The starting design was a nanobody set against the blue-light sensor BLUF from Rhodobacterales, which it contacted through all three CDR loops. Every structure and binding outcome described here was predicted by computation, and none came from an experiment.

Target: MSELMTISYRSLARLREPSSQLQAILEESRQRNDELGVTGILLFDGTYFMQTIEGPVEATASVFARIVEDGRHDDVVPFGVAKIAKRAFPDWTMELIGPEVTADIVPDMEEFDFTDRRLRLVHKAVKKIAA

Starting nanobody: QVQLVESGGGLVQAGGSLRLSCAASGRTSSIKLMGWFRQAPGKEREFVAAIIWNGDRTYYADSVKGRFTISRDNAKNTVYLQMNSLKPEDTAVYYCAAMLAISSVSNEKEYQYWGQGTQVTVSS

Co-folded model of the target and the binder:
């Protein structure tokens, strides 16, 4: 069995047409992630993205490399990078959390404290509301 | 394969109160969020309130904050909209809607299932 890893990041969104572009991102992510065995969540507060992806080490790194080059955001700040024994979101090829809910969960997005503790609180909140 | 049925609409005097109900049936385990929208004659449908299915987080349009309260009864798969201090401008058909994701709560295009609507008329 391949080892698992997790990668999170925050980025600045560059969306001209947020509704349609978010839908495209979600559809593309779900298809790619399903093919590669990657799971995760995507949060968008209207200004910033925050995403967590998890899966086999090589697949997850490959997906992240594509994410970094995606023109629909910039200022990508990776954090929470680790090998993991167990997925946080094993059933989700990608779940989108929209702006009102993201702003409620992560009101500190712009000045986010990129600690493992703060990330775990975000993941806990997402799991509870998206379960 | 989710069915939503609104009830509780009617005629009420300005300043009065009304409670709407939305009963969900079918594959309700897929619902992540429930919302209320309204449409006055000749106007576009607009967001009123939303509640996350598995939690106490609620969201309101500015025009109803402080007057309307959305709530849920998990045992009954039912969402309520308590409408207080009603105004003539609240007159509309009120629609219940369900979202299978946690996307933009105010964007009607993100809601997959809709009820048939219930009329609320607020007289002066």
């Amino acid at each position: 069995m391949s080892e698992l890893m997790t990668i999170s990041y925050r980025s600045l969104a560059r969306l001209r047409e947020p509704s349609s572009q978010l839908q495209a991102i979600l559809e593309e992510s779900r298809q790619r992630n399903d093919e590669l065995g990657v799971t995760g969540i995507l949060l968008f507060d209207g200004t910033y993205f925050m995403q967590t992806i998890e899966g086999p080490v090589e697949a997850t790194a490959s997906v992240f490399a594509r994410i970094v080059e995606d023109g629909r955001h910039d200022d990508v700040v990776p954090f929470g990078v680790a090998k993991i024994a167990k997925r946080a979101f094993p059933d989700w090829t990608m779940e989108l959390i929209g702006p009102e809910v993201t702003a409620d969960i992560v009101p500190d997005m712009e000045e986010f404290d990129f600690t493992d503790r703060r990330l775990r609180l975000v993941h806990k909140a997402v799991k509870k509301i998206a379960a | 394969q989710v069915q939503l049925v609104e009830s509780g609409g009617g005629l009420v005097q300005a300043g009065g109160s009304l409670r709407l109900s939305c009963a969900a049936s079918g594959r309700t385990s897929s619902i992540k969020l429930m919302g209320w929208f309204r449409q006055a004659p000749g106007k576009e449908r607009e967001f009123v309130a939303a509640i996350i299915w598995n939690g106490d987080r609620t969201y309101y349009a500015d025009s109803v904050k402080g007057r309307f309260t959305i709530s849920r009864d998990n045992a009954k798969n039912t969402v309520y909209l308590q409408m207080n201090s009603l105004k003539p401008e609240d007159t509309a058909v009120y629609y219940c809607a369900a979202m299978l994701a946690i996307s933009s709560v105010s964007n009607e295009k993100e809601y997959q299932y809709w009820g048939q609507g219930t009329q609320v008329t607020v007289s002066s």

Numbering runs sequentially along each chain, without an antibody scheme. In the nanobody's CDR3, I102 rested against target I97 and V101 and paired backbones with G98, while S104, V105 and S106 hydrogen-bonded to target E100. From CDR2, R57 and Y59 held target D104, and I52 lay on I129. K32 of CDR1 and N54 of CDR2 bonded to the backbone of target A130 and A131. All replacements were made in the nanobody, each variant building on the best design so far, the parent sequence.

The first variant was I52R/N54W/N107L. I52 had leaned on target I129, N54 had bonded to A131, and N107 in CDR3 had grazed S19. Predicted binding was far weaker, and the variant could not be placed reliably. A charge against a hydrophobic residue and a bulky ring replacing a polar contact were both plausible causes.

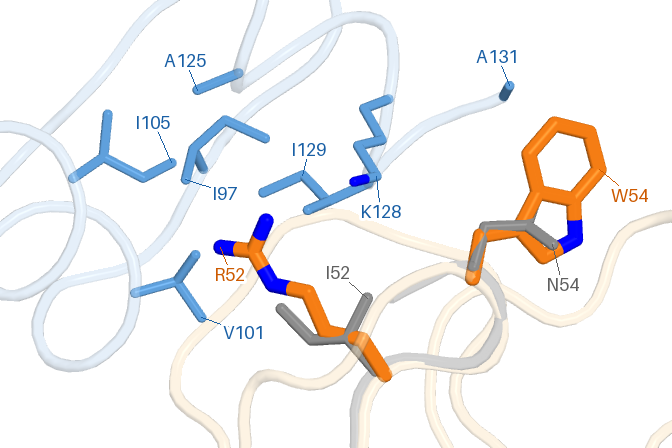
I52R and N54W laid onto the parent's pose near target V101, I129 and A131, with old side chains gray, new ones orange and target residues blue. Throughout, dashed lines are the polar contacts of just the one model drawn; the text counts only contacts that most of the models share.

K109R altered a CDR3 lysine that had no lasting contact with the target. The modelled interaction was essentially unchanged, and the parent sequence stayed. The arginine found no steady partner either, so one positive charge apparently served as well as the other.

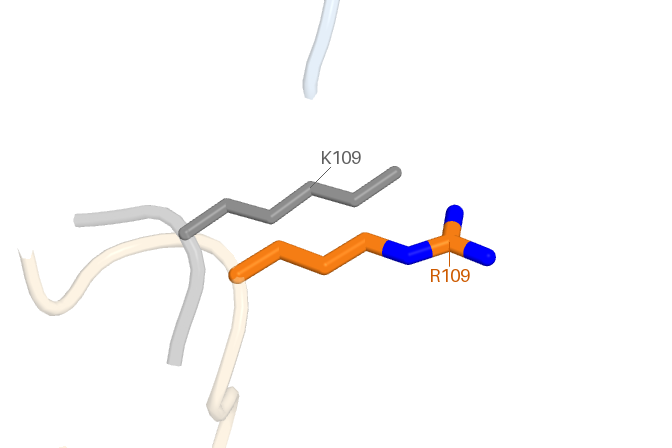
K109R, with no target residue close enough to draw.

In I102Y/S103D, the isoleucine had sat against target I97 and V101, and the serine had brushed L96, G98 and E100. The pair was predicted to destabilize the complex severely. No dependable pose emerged. Tyrosine may have crowded the backbone pairing with G98, or aspartate may have been repelled by target E100.

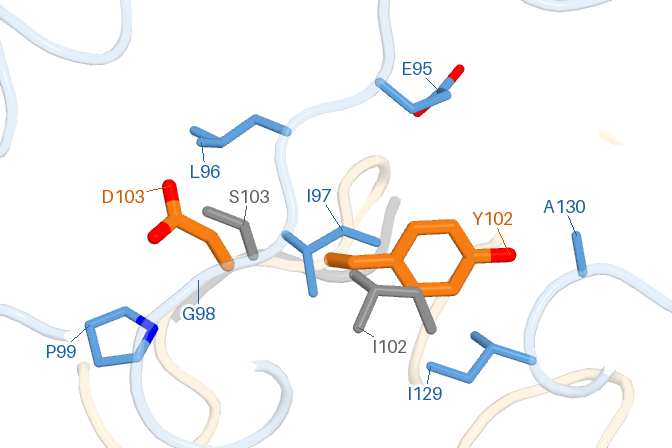
I102Y and S103D beside target L96, I97, G98 and I129.

A101T/N107K/K109R changed three CDR3 residues, of which only N107 had touched the target, lightly, at S19. This variant was predicted to bind more tightly and became the parent sequence. T101 now met target L26 and L96, R109 lay against S19, and K107 had no steady partner. Elsewhere, nanobody R57 reached I129 and E110 bonded to S19. Threonine's branched side chain plausibly filled space that alanine left empty. K109R had made no difference alone, but the gain could not be assigned to any single replacement.

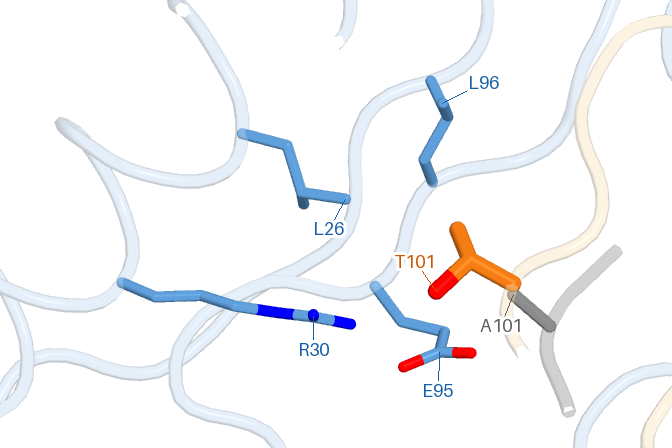
A101T near target L26, R30, E95 and L96.

I52V/I102E replaced the isoleucines that touched target I129 and the I97/V101 patch, respectively. The modelled interaction became much weaker, with no convincing arrangement of the two chains. Glutamate probably suited that hydrophobic patch poorly, and the shorter valine may also have lost reach.

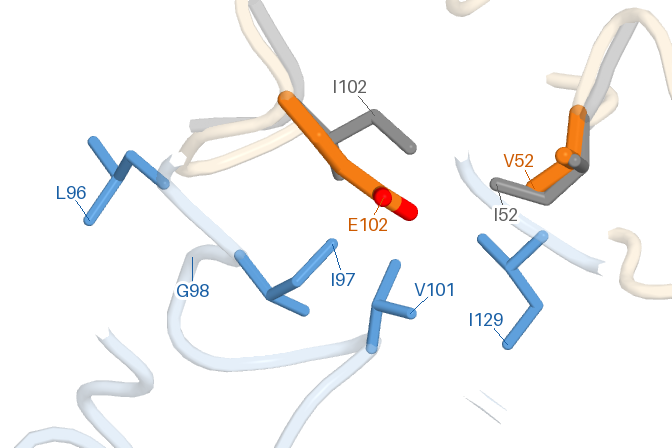
I52V and I102E laid onto the parent's pose near target I97, V101 and I129.

Next came L33A/S104E. L33 in CDR1 had no steady target contact, whereas S104 had hydrogen-bonded to E100. Binding was predicted to weaken. E104 rested on target P99 with its negative charge close to E100, and A33 stayed out of the interface. Exchanging a hydrogen bond for repulsion likely outweighed the new contacts of nanobody I52 with V101 and S106 with E100, though losing the leucine could also have mattered.

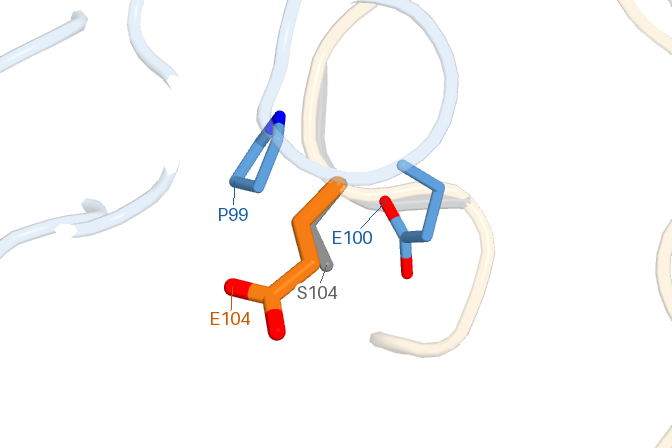
S104E beside target P99 and E100.

S103Y enlarged a serine that had only skimmed target L96, G98, P99 and E100. The complex was predicted to be strongly destabilized. The ring did find contacts, with target S19, L22, G98 and P99, so these did not explain the loss. Accommodating it there may have strained the loop.

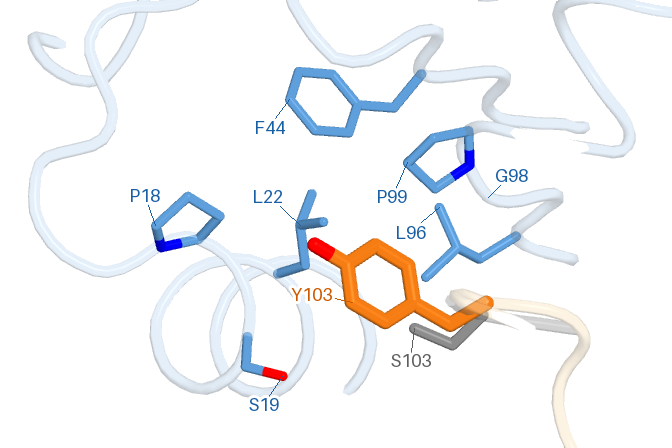
S103Y among target S19, L22, G98 and P99.

T101F put an aromatic ring where threonine had met target L26 and L96. The variant was predicted to bind far more weakly, and its position on the target was uncertain. Although phenylalanine matches leucines chemically, it was probably too large for this space.

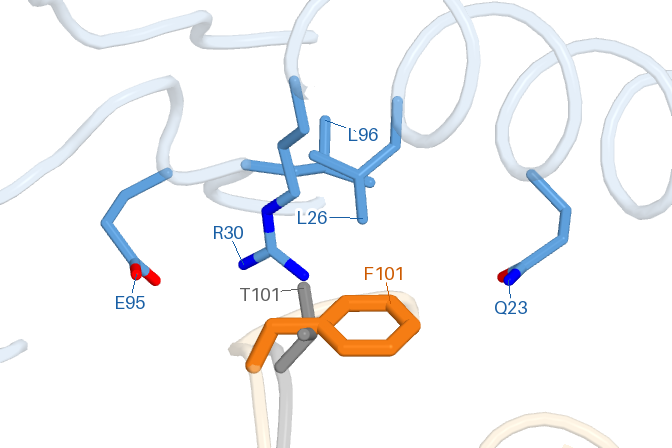
T101F near target Q23, L26, R30 and L96.

K32W/Y59R/V105E involved all three loops. K32 had bonded to target A130, Y59 had touched E100, V101 and D104, and V105 had lain against E100 and bonded to it through the backbone. A large destabilization was predicted, and no trustworthy pose was found. Several contacts were disturbed together, and another acid near target E100 was only one possible cause.

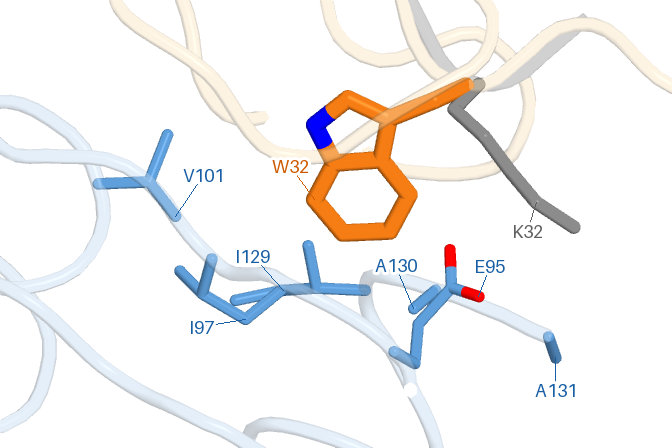
K32W laid onto the parent's pose near target I129, A130 and A131.

In V105Y/E110D, the valine had contacted target E100 and the glutamate had hydrogen-bonded to S19. The modelled interaction grew stronger, and both replacements were carried into the parent sequence. Y105 kept the backbone bond and covered target V101 as well as E100, while D110 still bonded to S19. Nanobody R57 gained contact with I105 and S106 added a backbone bond to E100, although Y59 left E100. The ring's broader coverage of the helix offered a likely explanation, but neither replacement was tried alone.

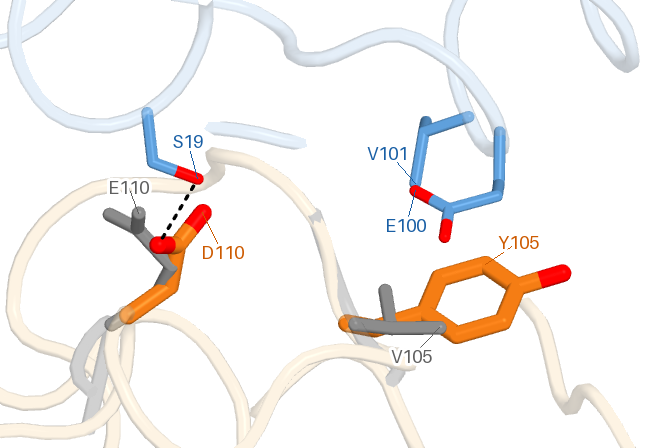
V105Y and E110D with target S19, E100 and V101.

S103Y was then made in this parent sequence, where the serine still lay loosely by target L96 through E100. It was predicted to stabilize the complex and was kept. The ring now settled against target L22, Q23 and L96, while nanobody I102 gave up a contact with I129. This largely hydrophobic site presumably suited it better than its earlier position by S19 and P99. The two backgrounds differed only by V105Y/E110D, which suggested that this pair had changed how the loop presented the ring.

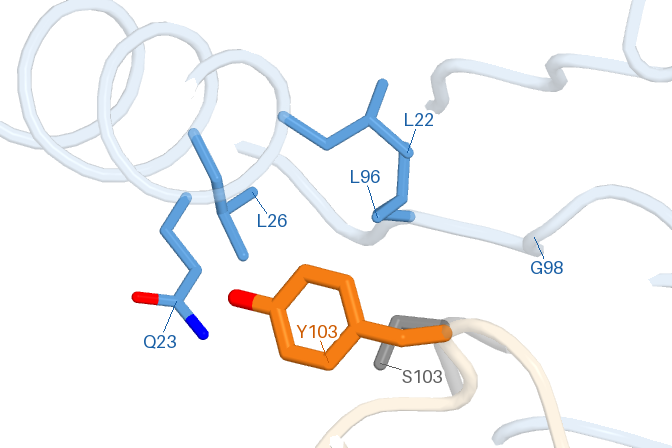
S103Y among target L22, Q23, L26 and L96.

R57K/T101N replaced an arginine that had formed a salt bridge with target D104 and touched I105 and I129, along with the threonine against L26 and L96. Predicted binding fell sharply. K57 kept only the salt bridge, and N101 made no steady contact. Nanobody I102 picked up A130, but K32 no longer nestled against it, N54 lost its bond to A131, and Y59 left V101. Preserving the charge was apparently not enough when nonpolar contacts were lost at both positions.

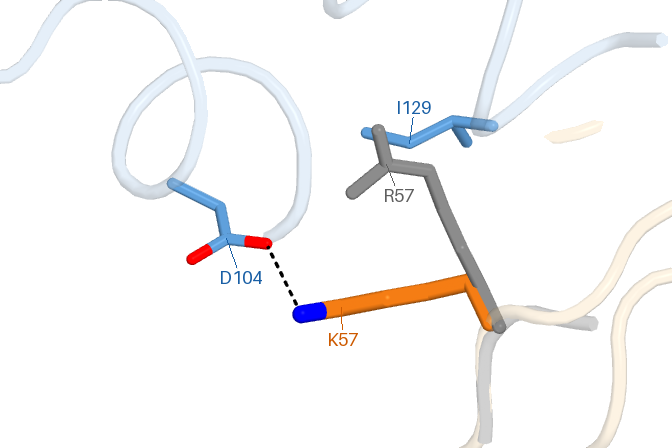
R57K near target D104 and I129, with the parent laid onto the variant's pose.

In Y103F/K107Y, the tyrosine had rested on target L22, Q23 and L96, and the lysine had just reached S19. The modelled interaction got weaker. F103 touched the same residues, Y107 had no lasting partner, and nanobody S104 lost its hydrogen bond to E100. That bond might account for the decline, but the contacts did not show which replacement was responsible.

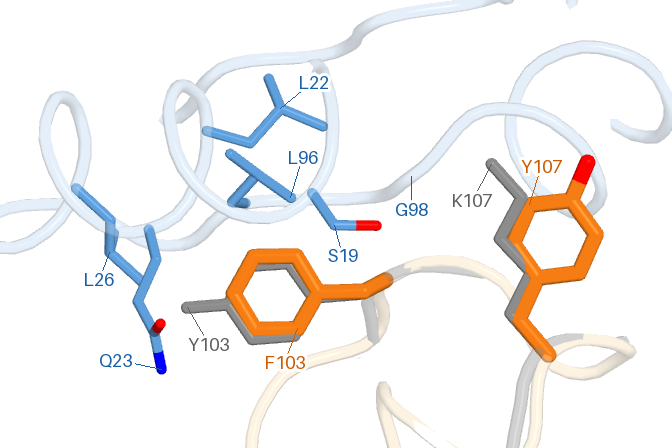
Y103F and K107Y near target S19, L22, Q23 and L96.

I52F/T101S enlarged the residue on target I129 and trimmed the one on L26 and L96. This combination was predicted to bind more weakly. F52 reached both V101 and I129, but S101 lost the leucines. Nanobody I102 gained target W92, and Y103 gained I97 and a backbone bond to G98, while K32, N54 and Y59 each lost a contact. The nanobody seemed to have shifted, whether pushed by the ring or loosened by losing threonine's methyl group.

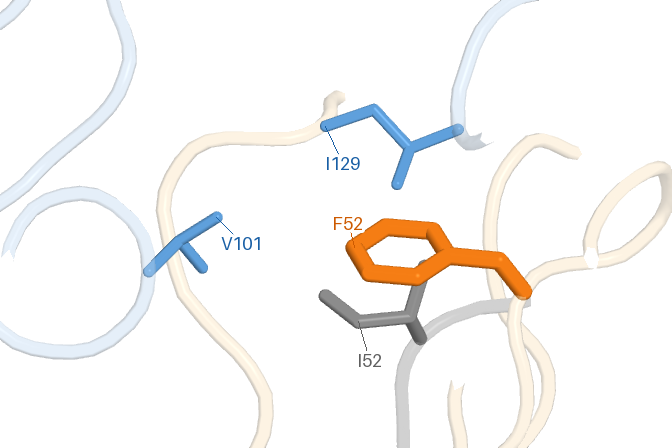
I52F beside target V101 and I129.

S104R lengthened a serine that had touched target P99 and hydrogen-bonded to E100. The prediction was for a greatly destabilized complex. Despite its complementary charge, arginine formed no salt bridge and only brushed S19, P99 and E100. Nanobody I102 and Y103 found extra contacts, but K32, N54 and T101 lost contacts with A130, A131 and L26. Since variants with either charge here fared worse, serine's small size and hydroxyl probably mattered most.

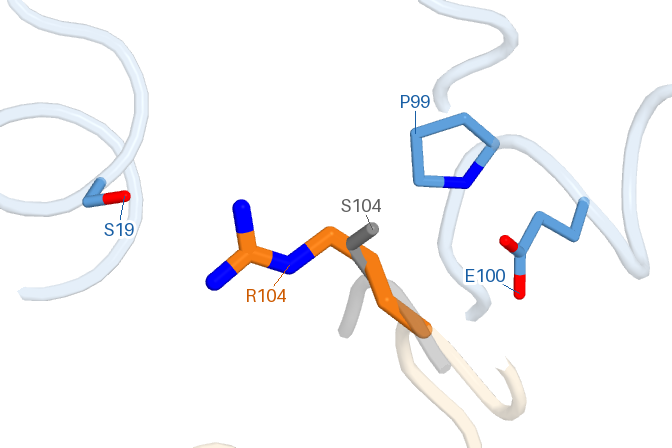
S104R near target S19, P99 and E100.

The best design overall carried A101T/S103Y/V105Y/N107K/K109R/E110D, all in CDR3. It was predicted to bind far more tightly than the starting design, with a confidently modelled interface in which R109 also formed a salt bridge with target E17.

Final nanobody: QVQLVESGGGLVQAGGSLRLSCAASGRTSSIKLMGWFRQAPGKEREFVAAIIWNGDRTYYADSVKGRFTISRDNAKNTVYLQMNSLKPEDTAVYYCAAMLTIYSYSKERDYQYWGQGTQVTVSS

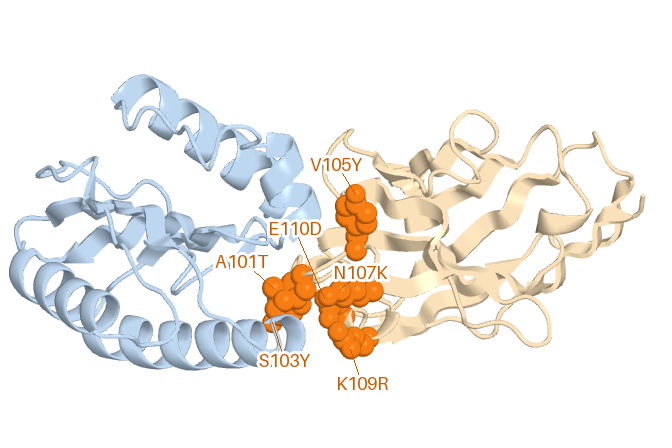
The final complex, with the target pale blue, the nanobody pale orange and the side chains that differ from the start as orange spheres.

For this target, the predictions favored a CDR3 closely fitted to the hydrophobic surface of L22, L26, L96, I97 and V101. On the nanobody, that meant a small branched threonine at 101, isoleucine at 102, and tyrosines at 103 and 105, with Y103 helping only once V105Y/E110D was present. Target E100 was best met by serines at 104 and 106 and by the loop's backbone, while R109 and D110 engaged target E17 and S19. Outside CDR3, the favored designs kept R57 and Y59 on target D104, I52 on I129, and K32 and N54 on the backbone of the target's last residues, although none of these was varied alone. The predictions argued against acids near target E100, long charged side chains at nanobody 104, a bulky ring at 101, and charge against the hydrophobic patches.